The target was large ribosomal subunit protein eL31 from an unclassified Candidatus Heimdallarchaeota archaeon.

Target sequence: MSEDIKDLDSEIIDQRTVTISFSKPVYGDNVPRRKRTPHALKYLKNIIQRHWDVDNVIIDPEVNRAIWKRGIQYPPRKITVKIIKSEEDSVEVFLAD

Starting nanobody, numbered sequentially along the chain: QVQLVETGGGSVQAGDSLTLSCAASERSFRVYVTGWYRQVPGKEREPVAALRALLGRENYADSVEGRFTISRDNAKNTMYLRMSSLKPEDTAVYYCAAILFYRGEPARRYWGQGTQVTVSS

The predicted pose of the binder on its target:
Amino acid sequence: MSEDIKDLDSEIIDQRTVTISFSKPVYGDNVPRRKRTPHALKYLKNIIQRHWDVDNVIIDPEVNRAIWKRGIQYPPRKITVKIIKSEEDSVEVFLAD
Amino acid sequence: QVQLVETGGGSVQAGDSLTLSCAASERSFRVYVTGWYRQVPGKEREPVAALRALLGRENYADSVEGRFTISRDNAKNTMYLRMSSLKPEDTAVYYCAAILFYRGEPARRYWGQGTQVTVSS
Repeated sequence: MSEDIKDLDSEIIDQRTVTISFSKPVYGDNVPRRKRTPHALKYLKNIIQRHWDVDNVIIDPEVNRAIWKRGIQYPPRKITVKIIKSEEDSVEVFLAD
Repeated sequence: QVQLVETGGGSVQAGDSLTLSCAASERSFRVYVTGWYRQVPGKEREPVAALRALLGRENYADSVEGRFTISRDNAKNTMYLRMSSLKPEDTAVYYCAAILFYRGEPARRYWGQGTQVTVSS
């Protein structure tokens, strides 16, 4: 793909569907209610960065929209996402529920 | 499952422009990568252009860089290949392709049926 774009599907290094809980890190910790939804997004990015060992986590707007659906105080308690890695230092995150 | 349908092929003269379209039959999937390939009879299918849907990154074969542009209209769920400064060497069957996934399923590659582009000198 990178040199002559030979075959699109040969560039996927890893793909996984995971469910990430916000119950403890967002609702269980001392996170101010008015910061919950931004914190949930930050937590999502951080946990994916750590587990996939990447610097860049690109969140599909649909995932952002799902987390913000009930406003700043009430993110979902969990979210199921599909994570696709096709480059060494980045992953892309899609809604998979 | 989704079907990809190419349109916009035809016969043109060298130096002309032509825009190919690739429409999906439904929208229940998420697109990871979209692209165009081409094939001359008797030769292997070769990649022409690719677009990373979320990143927006475009990649082109050396033979078409600067002349072809890949793009996507998310509202219409349609991908395009704008071809300018066409040469007789660009004559081929053009295929759209996508790596996409339905919820809960692995990402897979899907192909269109192809559309003929013929460039006369």

Nothing was measured in a lab: the structures were computed, and every effect was judged from a prediction of the interface.

Binding after R109G was predicted to be weaker than for the starting nanobody, which served as the parent sequence. R109, in CDR3, had rested against D9 in a target helix. With glycine there, no reliable pose emerged, so the contacts could not be compared. Losing a positive side chain beside an acidic residue may have contributed.

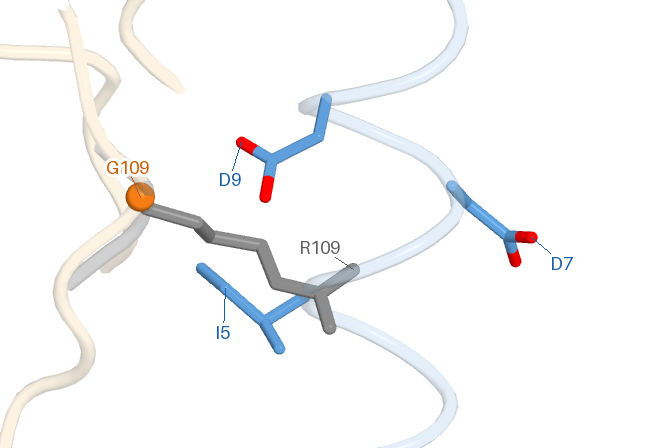
R109G near target residues I5, D7 and D9, with the old side chain in gray, the new one in orange and the target's residues in blue. These views use one predicted model apiece and draw its polar contacts as dashes; only those that persist from model to model count as bonds in the text.

With L55I, predicted affinity for the target improved. This CDR2 leucine had touched the target's I58 and E92, while isoleucine touched only I58. The nanobody's Y32 also lost its hydrogen bond to E92. Fewer contacts do not readily explain a gain, though isoleucine may have fitted better against the hydrophobic I58. The mutant became the parent sequence.

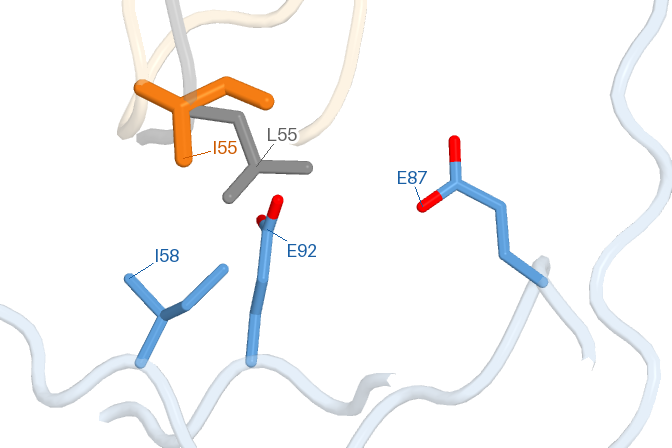
L55I with target residues I58, E87 and E92.

Together, R30T and A53V likely favored complex formation, according to the prediction. In CDR1, R30 had formed salt bridges with the target's D60 and E62, whereas the smaller threonine lay against the target's F94. Position 53, in CDR2, made no consistent contact as either alanine or valine. Neither mutation could be credited alone, but those salt bridges appeared dispensable. Both mutations joined L55I in the parent sequence.

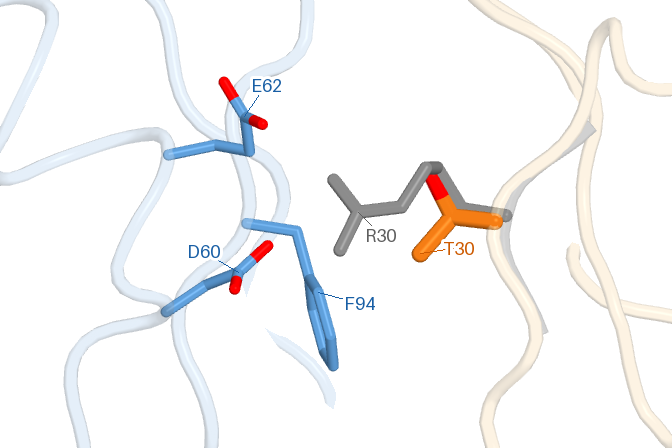
R30T with target residues D60, E62 and F94.

Modelled binding after F101D was much weaker. The CDR3 phenylalanine had covered K82, I84 and F94 on the target's strands. Aspartate formed a salt bridge with K82 but left the two hydrophobic residues, and the nanobody's Y32 lost its contacts with the target's I12 and S86. A charge pair was apparently a poor substitute for a ring covering nonpolar surface, and the parent sequence stood.

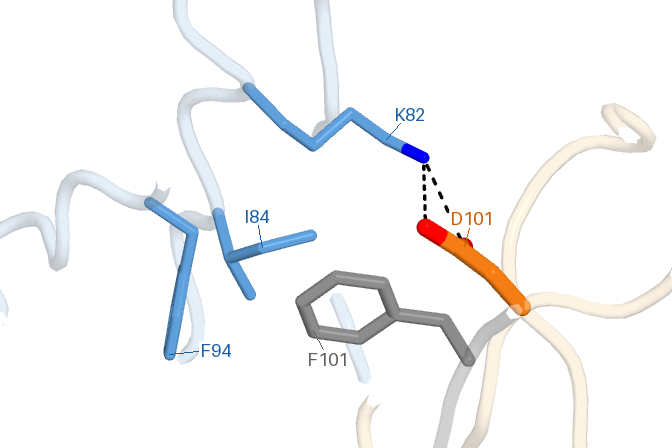
F101D with target residues K82, I84 and F94.

For L54I, computed affinity worsened. L54, in CDR2, had nestled among the target's I58, D60, E92 and F94, and isoleucine held on to just D60 and F94. The two side chains are the same size and similarly hydrophobic, so shape was the probable cause: isoleucine branches closer to the backbone. Leucine stayed.

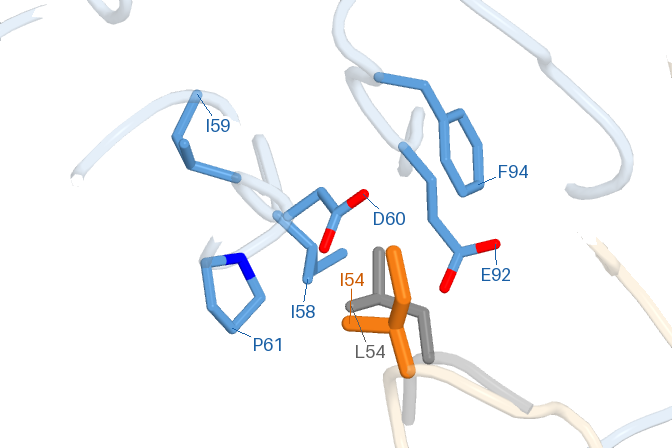
L54I with target residues I58, D60, E92 and F94.

Y32L was predicted to disfavor complex formation. The CDR1 tyrosine had spanned the target's I12, I84, S86, E92 and F94, with a hydrogen bond to S86. Leucine reached only I84 and F94. Nearby, the nanobody's Y37, A50 and R52 reshuffled their contacts with the target's N-terminal stretch. The site seemed to need tyrosine's broad ring, its hydroxyl or both, and the mutation was dropped.

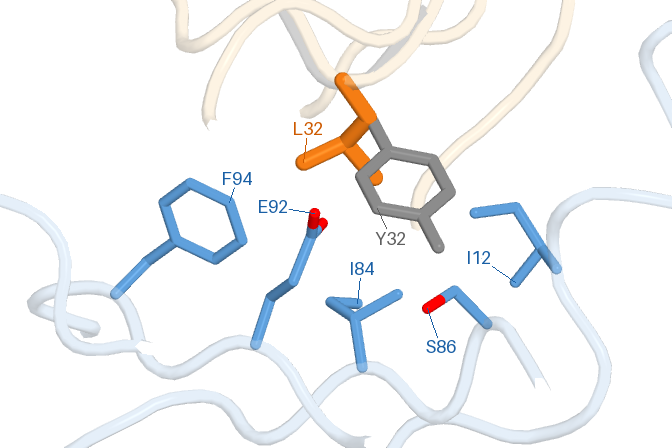
Y32L with target residues I12, I84, S86, E92 and F94.

Binding after L54W was expected to be far weaker. Tryptophan kept leucine's contacts with the target's I58 and D60, but lay against I59 and P61 in place of E92 and F94. The large ring was presumably unable to fit where leucine had sat. New hydrogen bonds from the nanobody's Y32 to E92 and from its R52 to S86 did not compensate, and the parent sequence was unchanged.

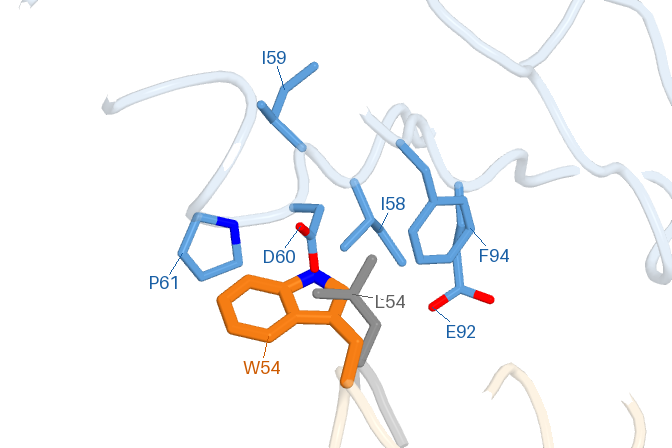
L54W with target residues I58, I59, D60, P61, E92 and F94.

With R103Y, predicted affinity held roughly steady. The CDR3 arginine had leaned on D97, the target's C-terminal residue. Tyrosine touched both A96 and D97 and hydrogen-bonded to the A96 backbone, while the nanobody's Y37 gained a hydrogen bond to the backbone of the target's L8. The added contacts brought no clear benefit, suggesting a tolerant position, and the parent sequence kept arginine.

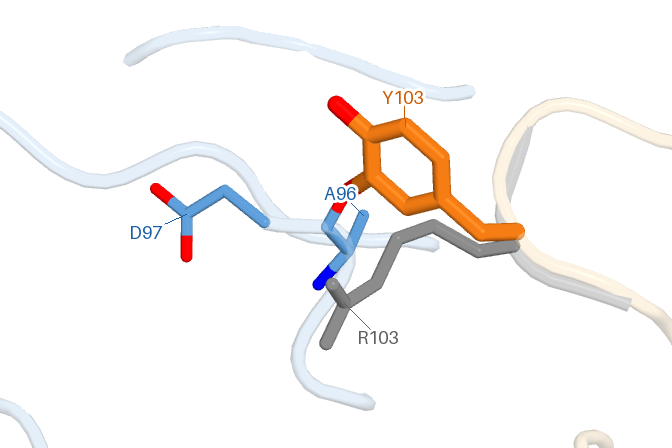
R103Y with target residues A96 and D97.

T30F likely disfavored complex formation, as modelled. Phenylalanine lay against the target's F94 just as threonine had, and the nanobody's R52 gained a hydrogen bond to the target's S86. These contacts do not explain the decline. Extra bulk may simply have been awkward at this spot in CDR1, and threonine was retained.

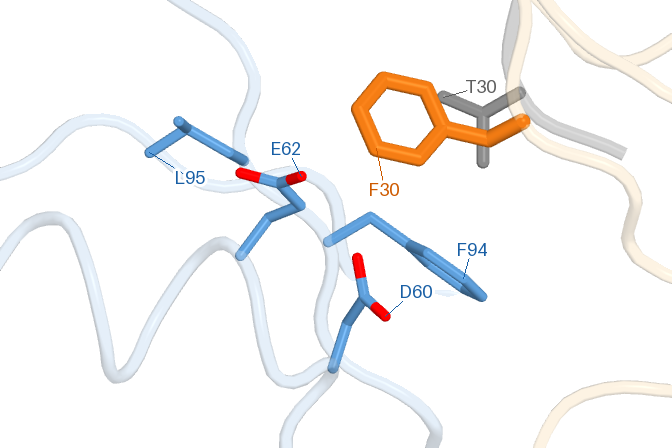
T30F with target residues D60, E62, F94 and L95.

Computed binding after L54P was much weaker. Proline still touched the target's E92 and F94 but no longer reached I58 or D60. The nanobody's Y32 lost the target's I12 and gained a hydrogen bond to E92, and its N59 gained one to D7. Proline's short ring probably left the site underfilled, and its rigid backbone may also have strained CDR2. It was not kept.

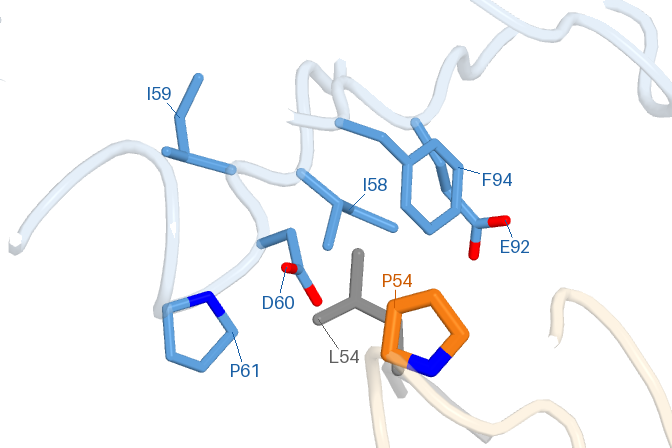
L54P with target residues I58, D60, E92 and F94.

For L54A, modelled affinity fell sharply. Alanine's methyl group met the target's D60 and F94 but missed I58 and E92. The nanobody's R52 added contacts with the target's S86 and E92, without rescuing the mutant. Alanine lacks proline's backbone restrictions, so the loss of leucine's nonpolar bulk seemed enough to do serious harm. The parent sequence stood.

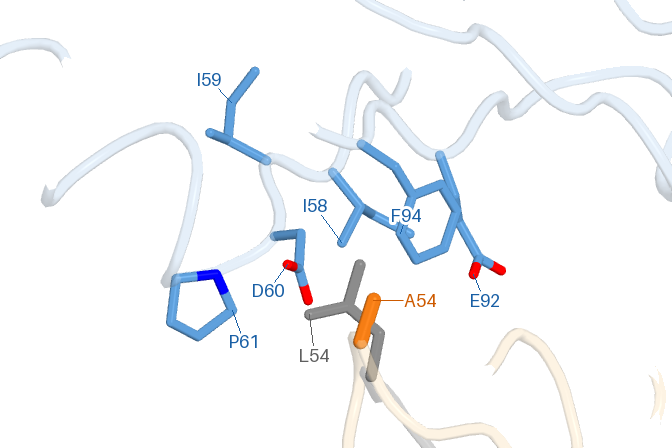
L54A with target residues I58, D60, E92 and F94.

R52Q was predicted to leave complex formation largely unaffected. This CDR2 arginine had made salt bridges with the target's D7, E87 and E92, while glutamine offered a hydrogen bond to E92. Elsewhere, the nanobody's Y32 let go of the target's I12 and S86, and its Y37, A50 and A97 found new contacts around the target's I5, L8 and D9. Either the salt bridges were worth little or the rearrangement offset their loss. The parent sequence kept R52.

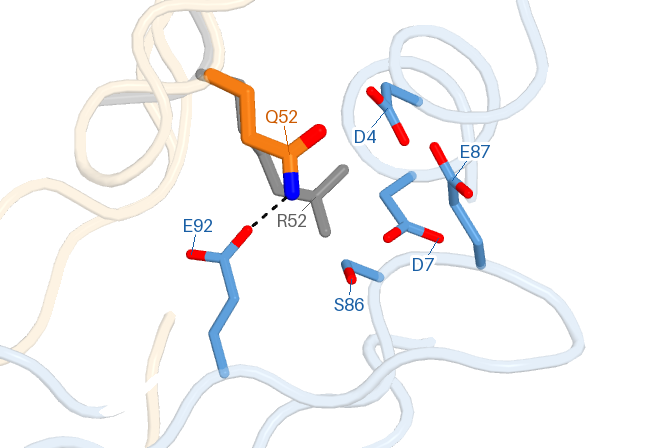
R52Q with target residues D7, S86, E87 and E92.

Binding after F101Y was predicted to be weaker. Tyrosine preserved the contacts with the target's K82 and I84 and hydrogen-bonded to the backbone of L95, but lost F94. Accommodating the hydroxyl may have pulled the ring off that aromatic partner. Aspartate had lost F94 too, which pointed to the value of that contact, and phenylalanine stayed.

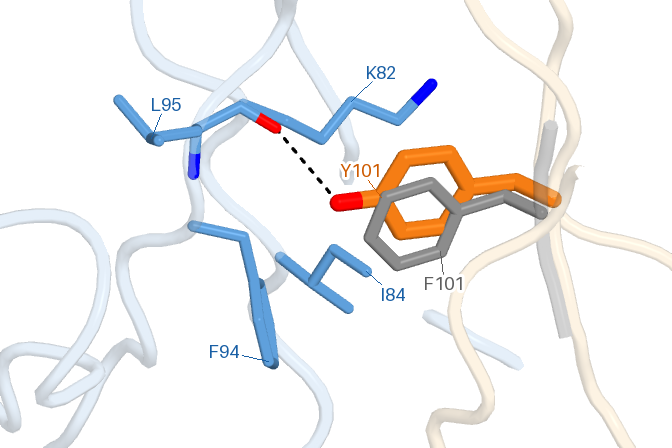
F101Y with target residues K82, I84, F94 and L95.

With T34F, computed affinity improved. This CDR1 position only grazed the target's L8, both before and after the mutation, so direct contacts did not account for the gain. The larger hydrophobic side chain might have helped the nanobody's own packing and steadied neighboring residues. T34F was carried into the parent sequence.

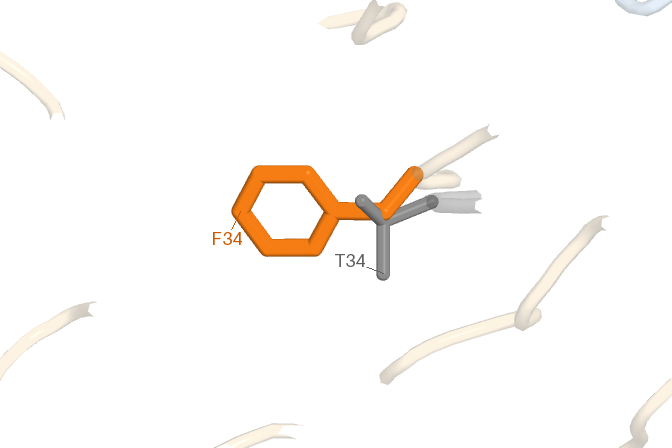
T34F, with no target residue close enough to be drawn.

L54S was predicted to strongly disfavor complex formation. Serine touched the target's F94 and hydrogen-bonded to E92, as the nanobody's Y32 now did too, but leucine's contacts with I58 and D60 disappeared. Small polar groups apparently could not replace a well-fitted hydrophobic one. Like the other replacements here, serine failed to span I58 and F94 together, and it was set aside.

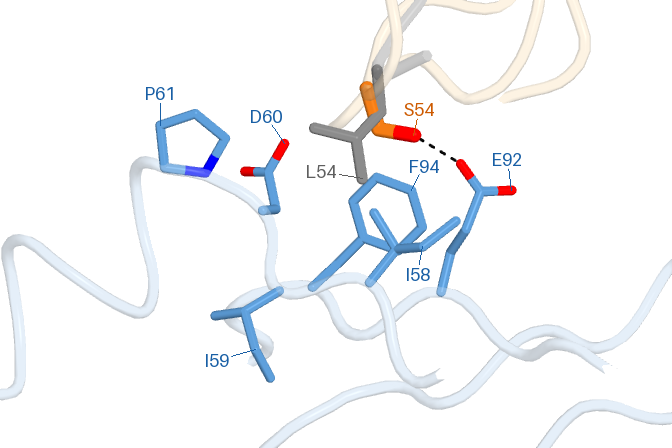
L54S with target residues I58, D60, E92 and F94.

Modelled binding after V33A and R109L together was weaker. V33, in CDR1, had sat against L8 and E11 on the target's helix, whereas alanine merely brushed L8. In this parent sequence R109 had formed salt bridges with the target's D7 and D9, which leucine traded for packing against L8 and D9. The nanobody's Y32 also lost the target's E92. Either mutation could have been responsible, although the decline echoed the earlier removal of R109. Neither was kept.

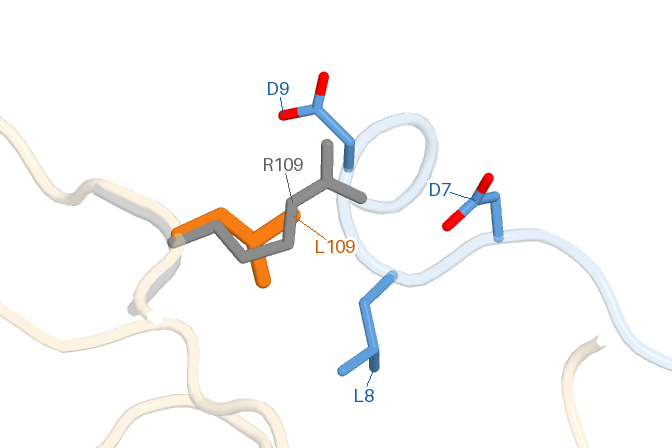
R109L with target residues D7, L8 and D9.

For R57Y, predicted affinity dropped steeply. The CDR2 arginine had formed a salt bridge with the target's E87, and tyrosine found no lasting partner. A long, positive side chain seemed important for reaching this glutamate. Unlike the salt bridges of the nanobody's R52, this one appeared hard to do without, so arginine remained.

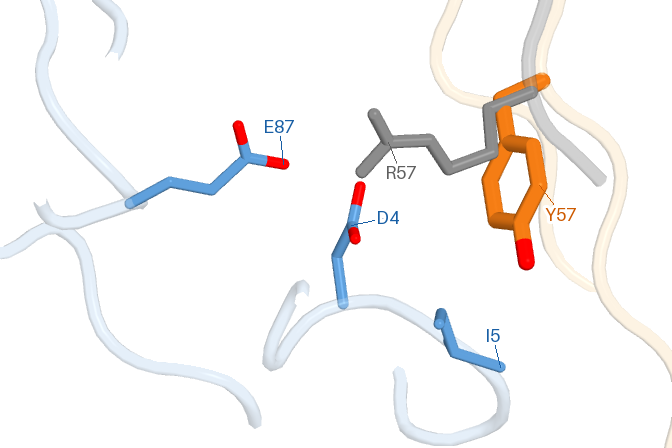
R57Y with target residues D4, I5 and E87.

F34Q with A107D likely disfavored complex formation, going by the prediction. Glutamine gave up the nanobody's faint contact with the target's L8. In CDR3, A107 had hydrogen-bonded through its backbone to the target's Q15, while aspartate bonded to Q15 and added a salt bridge with K82. Elsewhere, the nanobody's I55 and G104 gained contacts, but its P47 and N59 lost the target's I5, and its Y32 lost E92. Removing the helpful F34 may have mattered, but the two effects could not be separated, and both mutations were dropped.

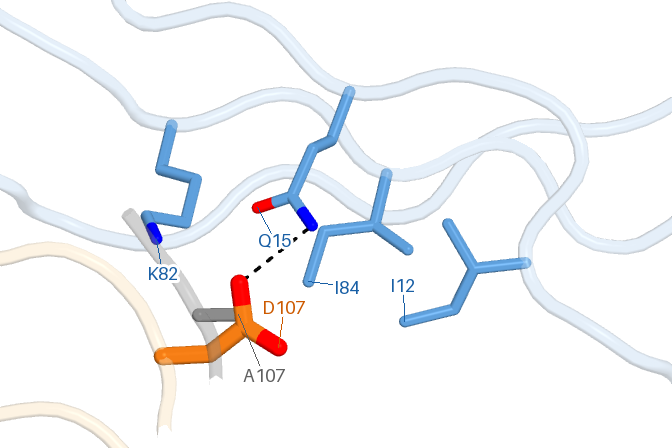
A107D with target residues I12, Q15, K82 and I84.

The best design overall combined R30T, T34F, A53V and L55I. It had a confidently modelled interface and was predicted to bind far better than the starting nanobody.

Final sequence: QVQLVETGGGSVQAGDSLTLSCAASERSFTVYVFGWYRQVPGKEREPVAALRVLIGRENYADSVEGRFTISRDNAKNTMYLRMSSLKPEDTAVYYCAAILFYRGEPARRYWGQGTQVTVSS

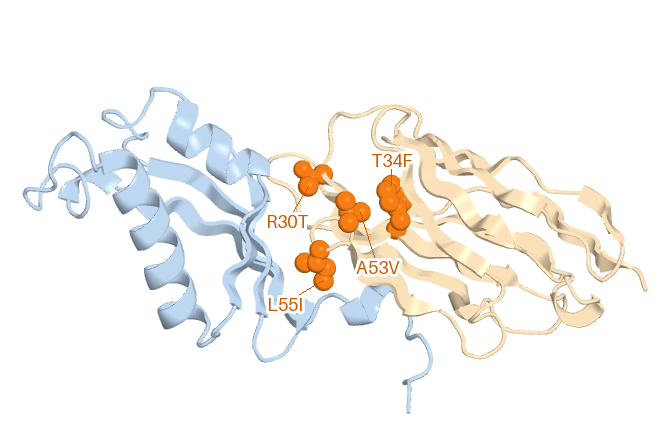
The whole final complex, with the target in pale blue, the nanobody in pale orange and the side chains that differ from the start as orange spheres.

For this target, the predictions favored closely fitted side chains over the hydrophobic strand residues I58, I84 and F94. The nanobody's position 54 called for leucine, which spanned I58 and F94 where smaller, larger and differently branched residues did not. Position 101 did best with phenylalanine across K82, I84 and F94, and position 32 with tyrosine reaching from I12 to F94. Around this core, the predictions preferred isoleucine at 55, phenylalanine at 34, and threonine at 30 alongside valine at 53. The nanobody's V33, Y37 and I99 covered the target's L8, though none was tested alone.

Positive charge was favored in particular places: arginine at the nanobody's position 57 facing the target's E87, and probably at 109 facing D7 and D9. The arginines at 52 and 103 could each be replaced with little predicted change. The main things to avoid were reshaping L54, removing R57, enlarging T30 to phenylalanine, and giving up well-fitted hydrophobic packing for a new hydrogen bond or salt bridge.